# Mutating a nanobody against a COQ9 domain protein

The target is a COQ9 C-terminal domain-containing protein from Alphaproteobacteria, possibly just one domain of it. Its site spans helices and adjoining loops, mixing hydrophobic and charged side chains.

Target sequence: MKKKNNSLLYKKRLAILDLCKKIVVKNGWNQNTFKLIAYHSNLSINQINVLFPRGYEDLLKFALDQINFKLENNFKKNSLIRQPLHKRIRTILISKINLMEKNKFFYKKTFFHLFLPKNSRLFLKKLYESVDLMWFIAGDRSTDFNFYSKRMILSGIYVRVLLCYFNNDDFSKVEQVLDESLNAVSKIPKYKEKFEIFKQNIPNFFKIIKSF

Starting nanobody (VHH): QVQLQESGGGLVQAGGSLTLSCAVSGLVPTVFLVGWFRQAPGKEREFVAAIDLWEGDTYYTDSVKGRFTISRDNAKNTVFLQMNSLKPEDTAVYYCAAATRLSLKRLTRESLYNYWGQGTQVTVSS

Predicted starting complex, target first:
């Protein structure tokens, strides 16, 4: 891969992203986003389309990818290894939120755009990528049956933390939600037992419904 | 946890220059923001400058803007405060502080900062 050529393209994409952040804050994500970017950047629409061939969706994906890129670059492989796993996850999530802070309203508009039902496939893909990276940074080397359930659990925690962050100015509430969520995960064996009991009683529930 | 050690304080003539250093050790990847505060005798501790260790953005109180420069080494383990054109009113104990979270609204507030150094005296003679 030609490192210098990618660096120039990458810098052009970053410049467009910086301008995009102001435009999305004012106008949201829509079909006019690229037109407004062209207006303010001395680039033609065609030049922007070369940089982001699938339209503003490519630029939206690029914006989220920058958060993950910065997150990964800052955490060295072994930098968190001395901490318990829950503290490693806590640090990673707080750091990800910190990276959004300078452009909080832009990321709020971006994630709420992804929450729209029409964007559910893209949202789930970006959610999985983010969670997979967070486990990689945390250094979890588990290959047992918990591999997929860990990713589902962290996805739930991450979305809950994001919703708290975007709806609150008080960062201590974000930390509280995160800490409560991590504590709830420590009780998963207990919740798993309750779910198995519920599962065993499903036929009885249907018998009750049929008697009406 | 995170430990902070200031150095570089001392006595300097008005108009002179001094560089303070803050060595950051321990769980350094958890640190997002490093700031300098100062406390003159009989006064409340006040914000001086801060740097975002991840993206390099810098912040200054108005009274030091253009005279003080906050920076970081390539390893992100040491933060510097270059103080130029020093005035007698800059005389204070200077404290390095570190935060694990970033809040642009509370950046100048002591309560944002989780870890504190012991301070270094800066005395500017007239």
């Amino acid at each position: 891969m030609k490192k210098k050529n990618n660096s120039l393209l990458y810098k052009k994409r970053l410049a467009i992203l910086d301008l995009c952040k102001k435009i999305v804050v004012k106008n949201g994500w829509n079909q006019n986003t690229f037109k407004l970017i062209a207006y303010h950047s001395n680039l033609s629409i065609n030049q922007i389309n070369v940089l982001f061939p699938r339209g503003y969706e490519d630029l939206l994906k690029f914006a989220l990818d920058q958060i993950n890129f910065k997150l990964e670059n800052n955490f060295k492989k072994n930098s968190l290894i001395r901490q318990p796993l829950h503290k490693r996850i806590r640090t990673i999530l707080i750091s990800k939120i910190n990276l959004m802070e300078k452009n909080k309203f832009f990321y709020k508009k971006t994630f709420f755009h992804l929450f729209l039902p029409k964007n559910s496939r893209l949202f789930l893909k970006k959610l999985y990528e983010s969670v997979d990276l967070m486990w990689f940074i945390a250094g979890d080397r588990s290959t047992d049956f918990n591999f997929y359930s860990k990713r589902m659990i962290l996805s739930g925690i991450y979305v809950r933390v994001l919703l708290c962050y975007f709806n609150n100015d008080d960062f201590s509430k974000v930390e509280q939600v995160l800490d409560e969520s991590l504590n709830a995960v420590s009780k998963i064996p207990k919740y798993k037992e309750k779910f198995e009991i519920f599962k065993q009683n499903i036929p009885n529930f249907f018998k009750i419904i049929k008697s009406f | 946890q995170v430990q902070l050690q200031e150095s570089g304080g001392g006595l300097v003539q008005a108009g002179g220059s001094l560089t303070l250093s803050c060595a950051v050790s321990g769980l350094v990847p958890t640190v997002f923001l490093v700031g300098w505060f100062r406390q003159a005798p009989g006064k409340e501790r006040e914000f001086v400058a801060a740097i975002d260790l991840w993206e390099g953005d810098t912040y200054y109180t108005d009274s030091v803007k253009g005279r003080f420069t906050i920076s970081r080494d390539n390893a992100k383990n040491t933060v510097f405060l270059q103080m130029n054109s020093l005035k007698p009113e800059d005389t204070a104990v200077y404290y390095c502080a570190a935060a694990t979270r970033l809040s642009l609204k509370r950046l100048t507030r002591e309560s944002l900062y989780n870890y504190w150094g012991q301070g270094t005296q800066v005395t500017v003679s007239s």

Numbering is sequential along each chain, and CDR1, CDR2 and CDR3 are the binder's recognition loops. Every structure and outcome here is a computational prediction, with no assay behind it.

## p.Thr30Ala

Q: What does p.Thr30Ala, in CDR1, do to the starting design?

A: It ranks better and becomes the current lead. Threonine rests against target Thr91, whereas alanine only grazes it. A smaller side chain may fit more comfortably, though the contacts show no gain.

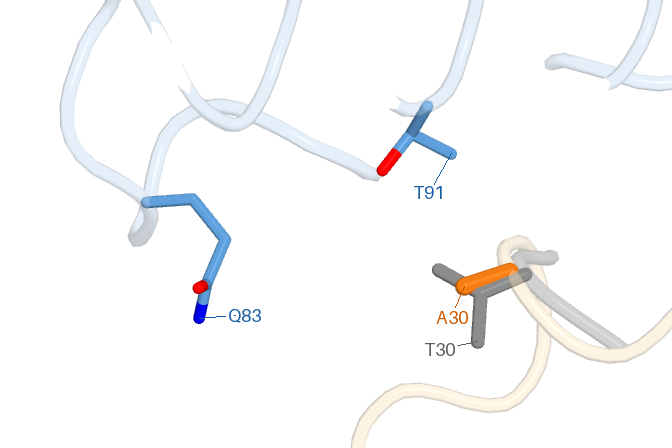
Binder p.Thr30Ala near target Gln83 and Thr91, with the old side chain gray, the new one orange and target residues blue. Throughout, dashed lines are the polar contacts of just the one model drawn; a bond that most other predictions lack is treated as absent in the text.

## p.Leu102Tyr

Q: How does p.Leu102Tyr fare in CDR3?

A: It comes out behind the current lead in the prediction. Like leucine, tyrosine lies against target Asn98, Glu101 and Lys102, with a backbone hydrogen bond to Asn98. However, binder Asp57 stops packing against target Lys102, and binder Leu104 loses its backbone bond to target Glu101. In this setting, the ring may nudge its neighbors.

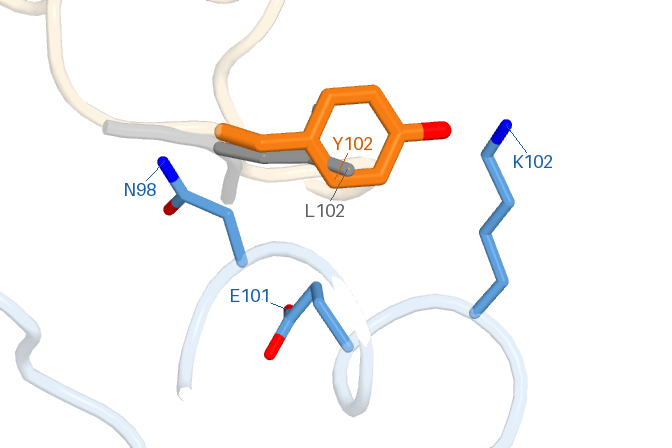
Binder p.Leu102Tyr beside target Asn98, Glu101 and Lys102.

## p.Thr100Ile

Q: What follows from p.Thr100Ile in CDR3?

A: The design ranks far worse. Threonine makes a backbone hydrogen bond to target Asn98, but the mutant cannot be placed reliably. Isoleucine keeps the backbone, so its added bulk or missing hydroxyl may matter.

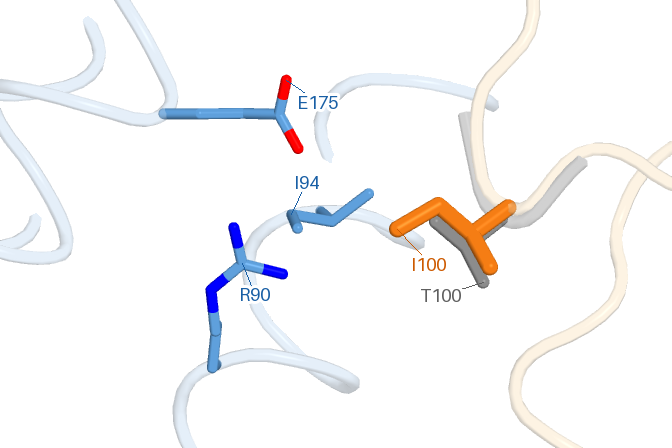
Binder p.Thr100Ile near target Arg90, Ile94 and Glu175.

## p.Pro29Leu

Q: And p.Pro29Leu, in CDR1?

A: It is predicted to diminish binding sharply. Proline sits against target Phe75, and with leucine no convincing complex emerges. Proline's rigid ring may shape the loop for that contact.

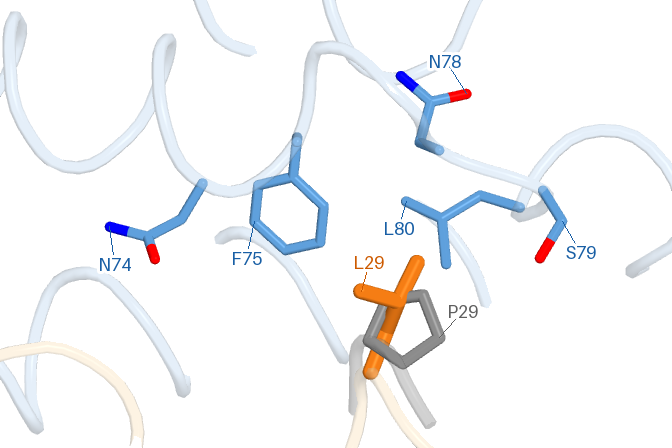
Binder p.Pro29Leu near target Phe75, Ser79 and Leu80.

## p.Asp57Glu, p.Leu102Gln and p.Ser103Ala

Q: How does p.Asp57Glu in CDR2 combine with p.Leu102Gln and p.Ser103Ala in CDR3?

A: The predicted effect is strongly negative. In the current lead, Asp57 forms a salt bridge with target Lys102, Leu102 nestles against that lysine, and Ser103 brushes target Glu101. The mutant's placement is uncertain, and no single mutation can be blamed.

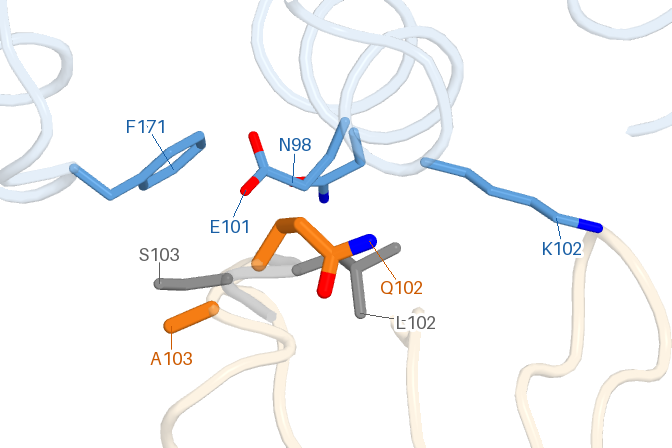
Binder p.Leu102Gln and p.Ser103Ala near target Asn98, Glu101, Lys102 and Phe171.

## p.Ser103Phe

Q: What about p.Ser103Phe alone, in CDR3?

A: It is expected to hurt greatly. Serine only skims target Glu101, yet phenylalanine leaves no dependable binding arrangement. A large hydrophobic ring may be unsuited to this acidic stretch.

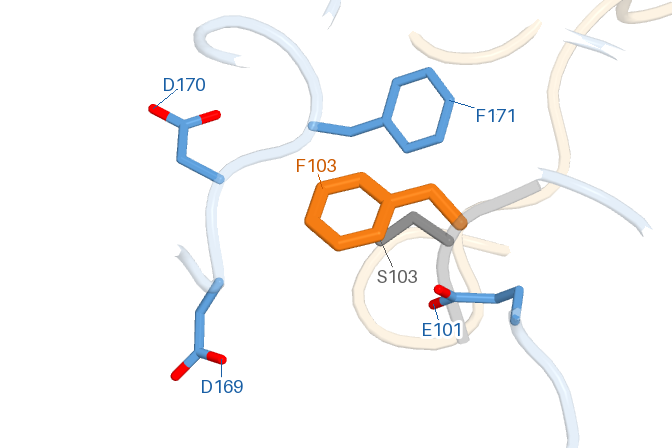
Binder p.Ser103Phe near target Glu101, Asp169, Asp170 and Phe171.

## p.Asp57Ser

Q: What does p.Asp57Ser do in CDR2?

A: It ranks worse than the current lead. Aspartate both packs and pairs charges with target Lys102, while serine offers only a hydrogen bond. The neutral hydroxyl is probably a poorer partner for lysine.

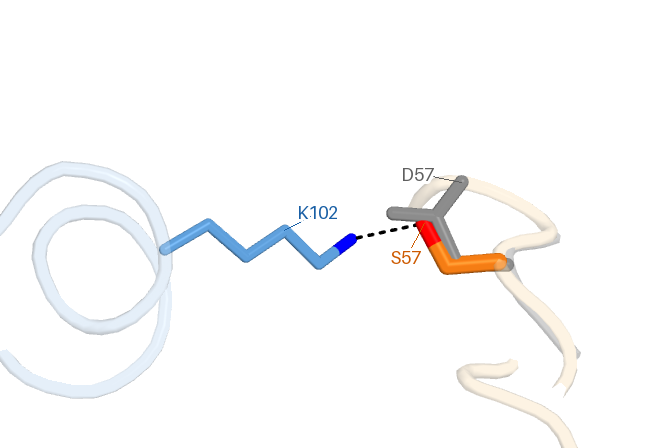
Binder p.Asp57Ser beside target Lys102.

## p.Phe32Ile

Q: How does the prediction respond to p.Phe32Ile in CDR1?

A: The design comes out far behind. Phenylalanine covers target Asn98 and Leu99, while the isoleucine variant finds no trustworthy position. Both are hydrophobic, so the ring's reach and flat shape may be what counts.

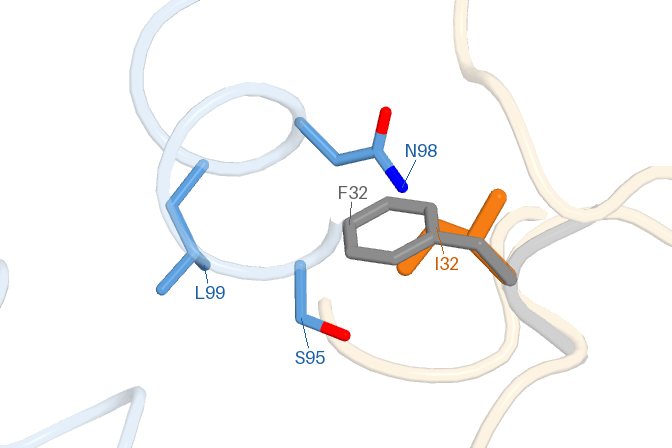
Binder p.Phe32Ile near target Ser95, Asn98 and Leu99.

## p.Leu104Gln

Q: What is the effect of p.Leu104Gln in CDR3?

A: It is predicted to diminish binding substantially. Leucine leans on target Lys102, and its backbone bonds to target Glu101. With glutamine the complex is too uncertain to interpret. A polar amide may suit lysine's hydrocarbon stem less well.

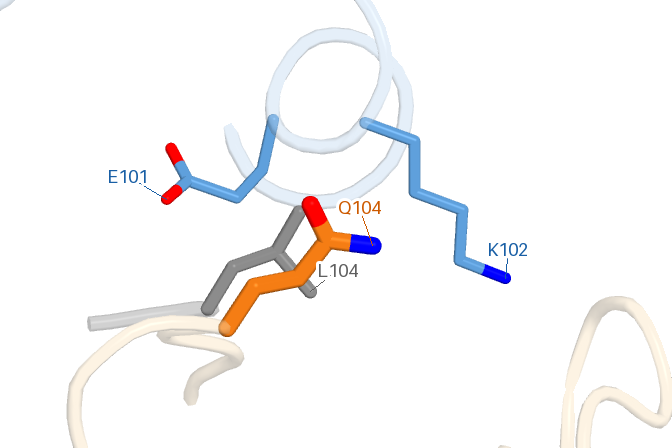
Binder p.Leu104Gln beside target Glu101 and Lys102.

## p.Val28Thr

Q: Where does p.Val28Thr, in CDR1, leave the design?

A: It ranks about level, and the current lead stays. The two residues are similar in shape, and neither touches the target consistently, which probably explains the tie.

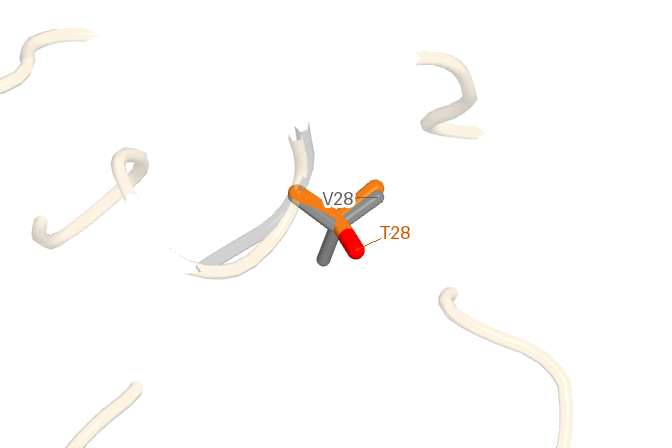
Binder p.Val28Thr, with no target residue near enough to draw.

## p.Arg106Glu

Q: What happens with p.Arg106Glu in CDR3?

A: It is expected to help, and it joins p.Thr30Ala in the current lead. Arginine forms a salt bridge with target Asp170, whereas glutamate puts a negative charge near that same acid. This would normally be unfavorable, so the contacts do not explain the gain.

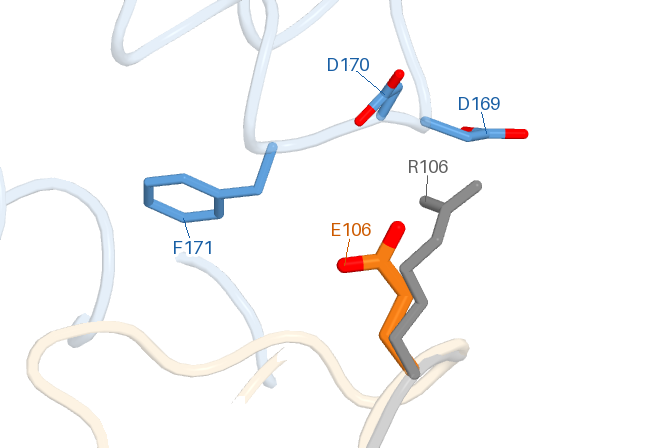
Binder p.Arg106Glu near target Asp169, Asp170 and Phe171.

## p.Thr100Ile, p.Leu102Tyr and p.Ser111Gly

Q: How do p.Thr100Ile, p.Leu102Tyr and p.Ser111Gly fare together in CDR3?

A: They rank worse than the current lead. Ile100 and Tyr102 keep their backbone bonds to target Asn98, so isoleucine can be accommodated here, and position 111 engages the target neither before nor after. Binder Asp57 and Arg101 lose packing against target Lys102 and Glu175 respectively, and binder Leu104 loses its bond to target Glu101. These losses may explain the drop, but cannot be assigned to one mutation.

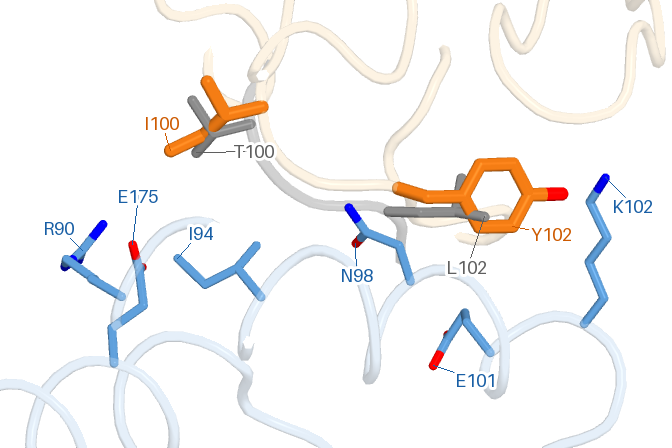
Binder p.Leu102Tyr and p.Thr100Ile near target Ile94, Asn98, Glu101 and Lys102.

## p.Asp52Asn, p.Leu102Tyr and p.Asn114Asp

Q: How does p.Asp52Asn in CDR2 combine with p.Leu102Tyr and p.Asn114Asp in CDR3?

A: The trio is predicted to boost binding greatly, and all three enter the current lead. Asn52 gives up aspartate's salt bridge with target Lys102, Tyr102 keeps leucine's contacts, and position 114 has no lasting target contact either way. This time binder Asp57 keeps its packing and Leu104 its backbone bond. Tyrosine's fit may depend on its surroundings, but no mutation can take sole credit, and the contacts leave so large a gain unexplained.

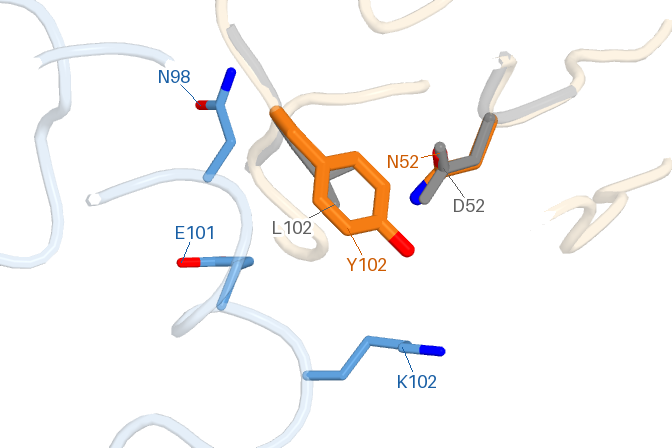
Binder p.Leu102Tyr and p.Asp52Asn near target Asn98, Glu101 and Lys102.

## p.Arg101Met

Q: What does p.Arg101Met do in CDR3?

A: The predicted effect is negative. Arginine lies along target Phe171 and Glu175 and forms a salt bridge with the latter. Methionine keeps Phe171 and reaches target Val174, but loses the bridge, while binder Tyr102 slips off target Lys102. The new hydrophobic contact apparently cannot make up for these losses.

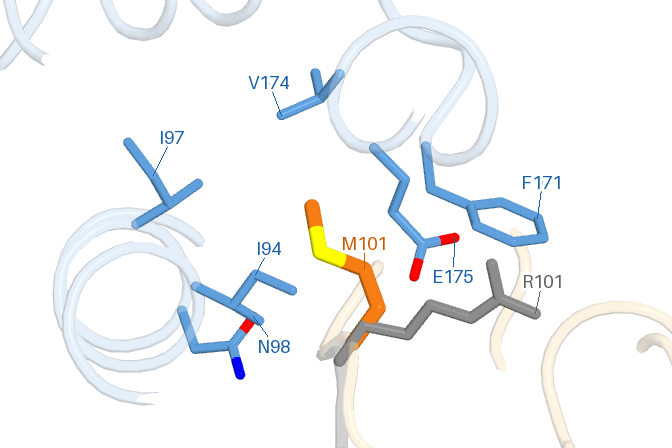
Binder p.Arg101Met near target Phe171, Val174 and Glu175.

## p.Ala30His, p.Tyr102Ser and p.Ser103Asn

Q: How does p.Ala30His in CDR1 combine with p.Tyr102Ser and p.Ser103Asn in CDR3?

A: The design comes out far behind in the prediction. His30 adds hydrogen bonds to target Gln83 and Thr91, and Asn103 bonds to the backbone of target Asp169. However, Ser102 no longer reaches target Lys102, and binder Phe32 and Arg101 lose packing against target Leu99 and Glu175 respectively. Lost packing may outweigh the new bonds, though the mutations' effects cannot be separated.

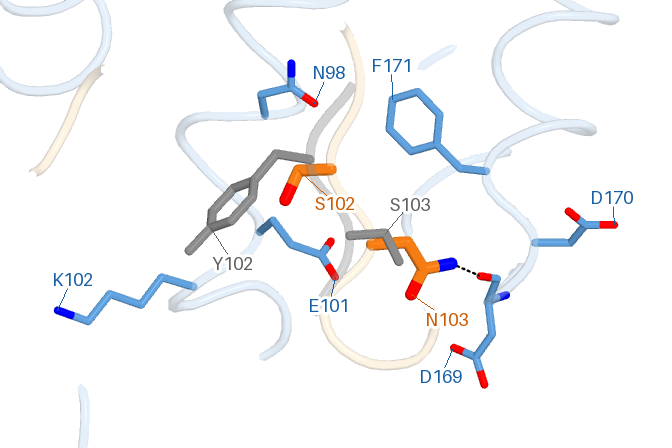
Binder p.Tyr102Ser and p.Ser103Asn near target Asn98, Glu101, Lys102 and Asp169.

## The resulting design

The best design carries p.Thr30Ala, p.Asp52Asn, p.Leu102Tyr, p.Arg106Glu and p.Asn114Asp. It ranks far better than the start, and its interface is predicted with confidence.

Final sequence: QVQLQESGGGLVQAGGSLTLSCAVSGLVPAVFLVGWFRQAPGKEREFVAAINLWEGDTYYTDSVKGRFTISRDNAKNTVFLQMNSLKPEDTAVYYCAAATRYSLKELTRESLYDYWGQGTQVTVSS

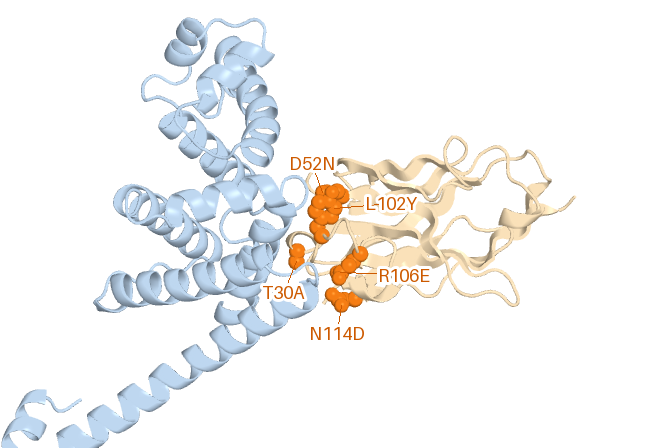
The whole final complex, with the target pale blue, the binder pale orange and side chains that differ from the start as orange spheres.

## What this target wants

The predictions favor hydrophobic cover on the helical face: rigid binder Pro29 against target Phe75, and aromatic binder Phe32 against target Asn98 and Leu99. Binder Trp54 also spans target Leu71, Phe75 and Leu99, though it is never varied.

They favor an acid at binder 57 for target Lys102 and arginine at binder 101 for target Glu175. The untested binder Glu55 and Lys105 pair with target Lys70 and Asp169. Not every salt bridge is needed, since those from binder 52 and 106 are absent in the best design.

In the binder's CDR3, the predictions favor Thr100, small Ser103 and hydrophobic Leu104, with Tyr102 alongside Asn52 and Asp114. Backbone bonds to target Asn98 and Glu101 accompany this arrangement. Alanine is preferred to threonine at binder 30.

They argue against a bulky ring at binder 103, glutamine at 104, removing Pro29 or the ring of Phe32, and adding hydrogen bonds at the expense of existing packing.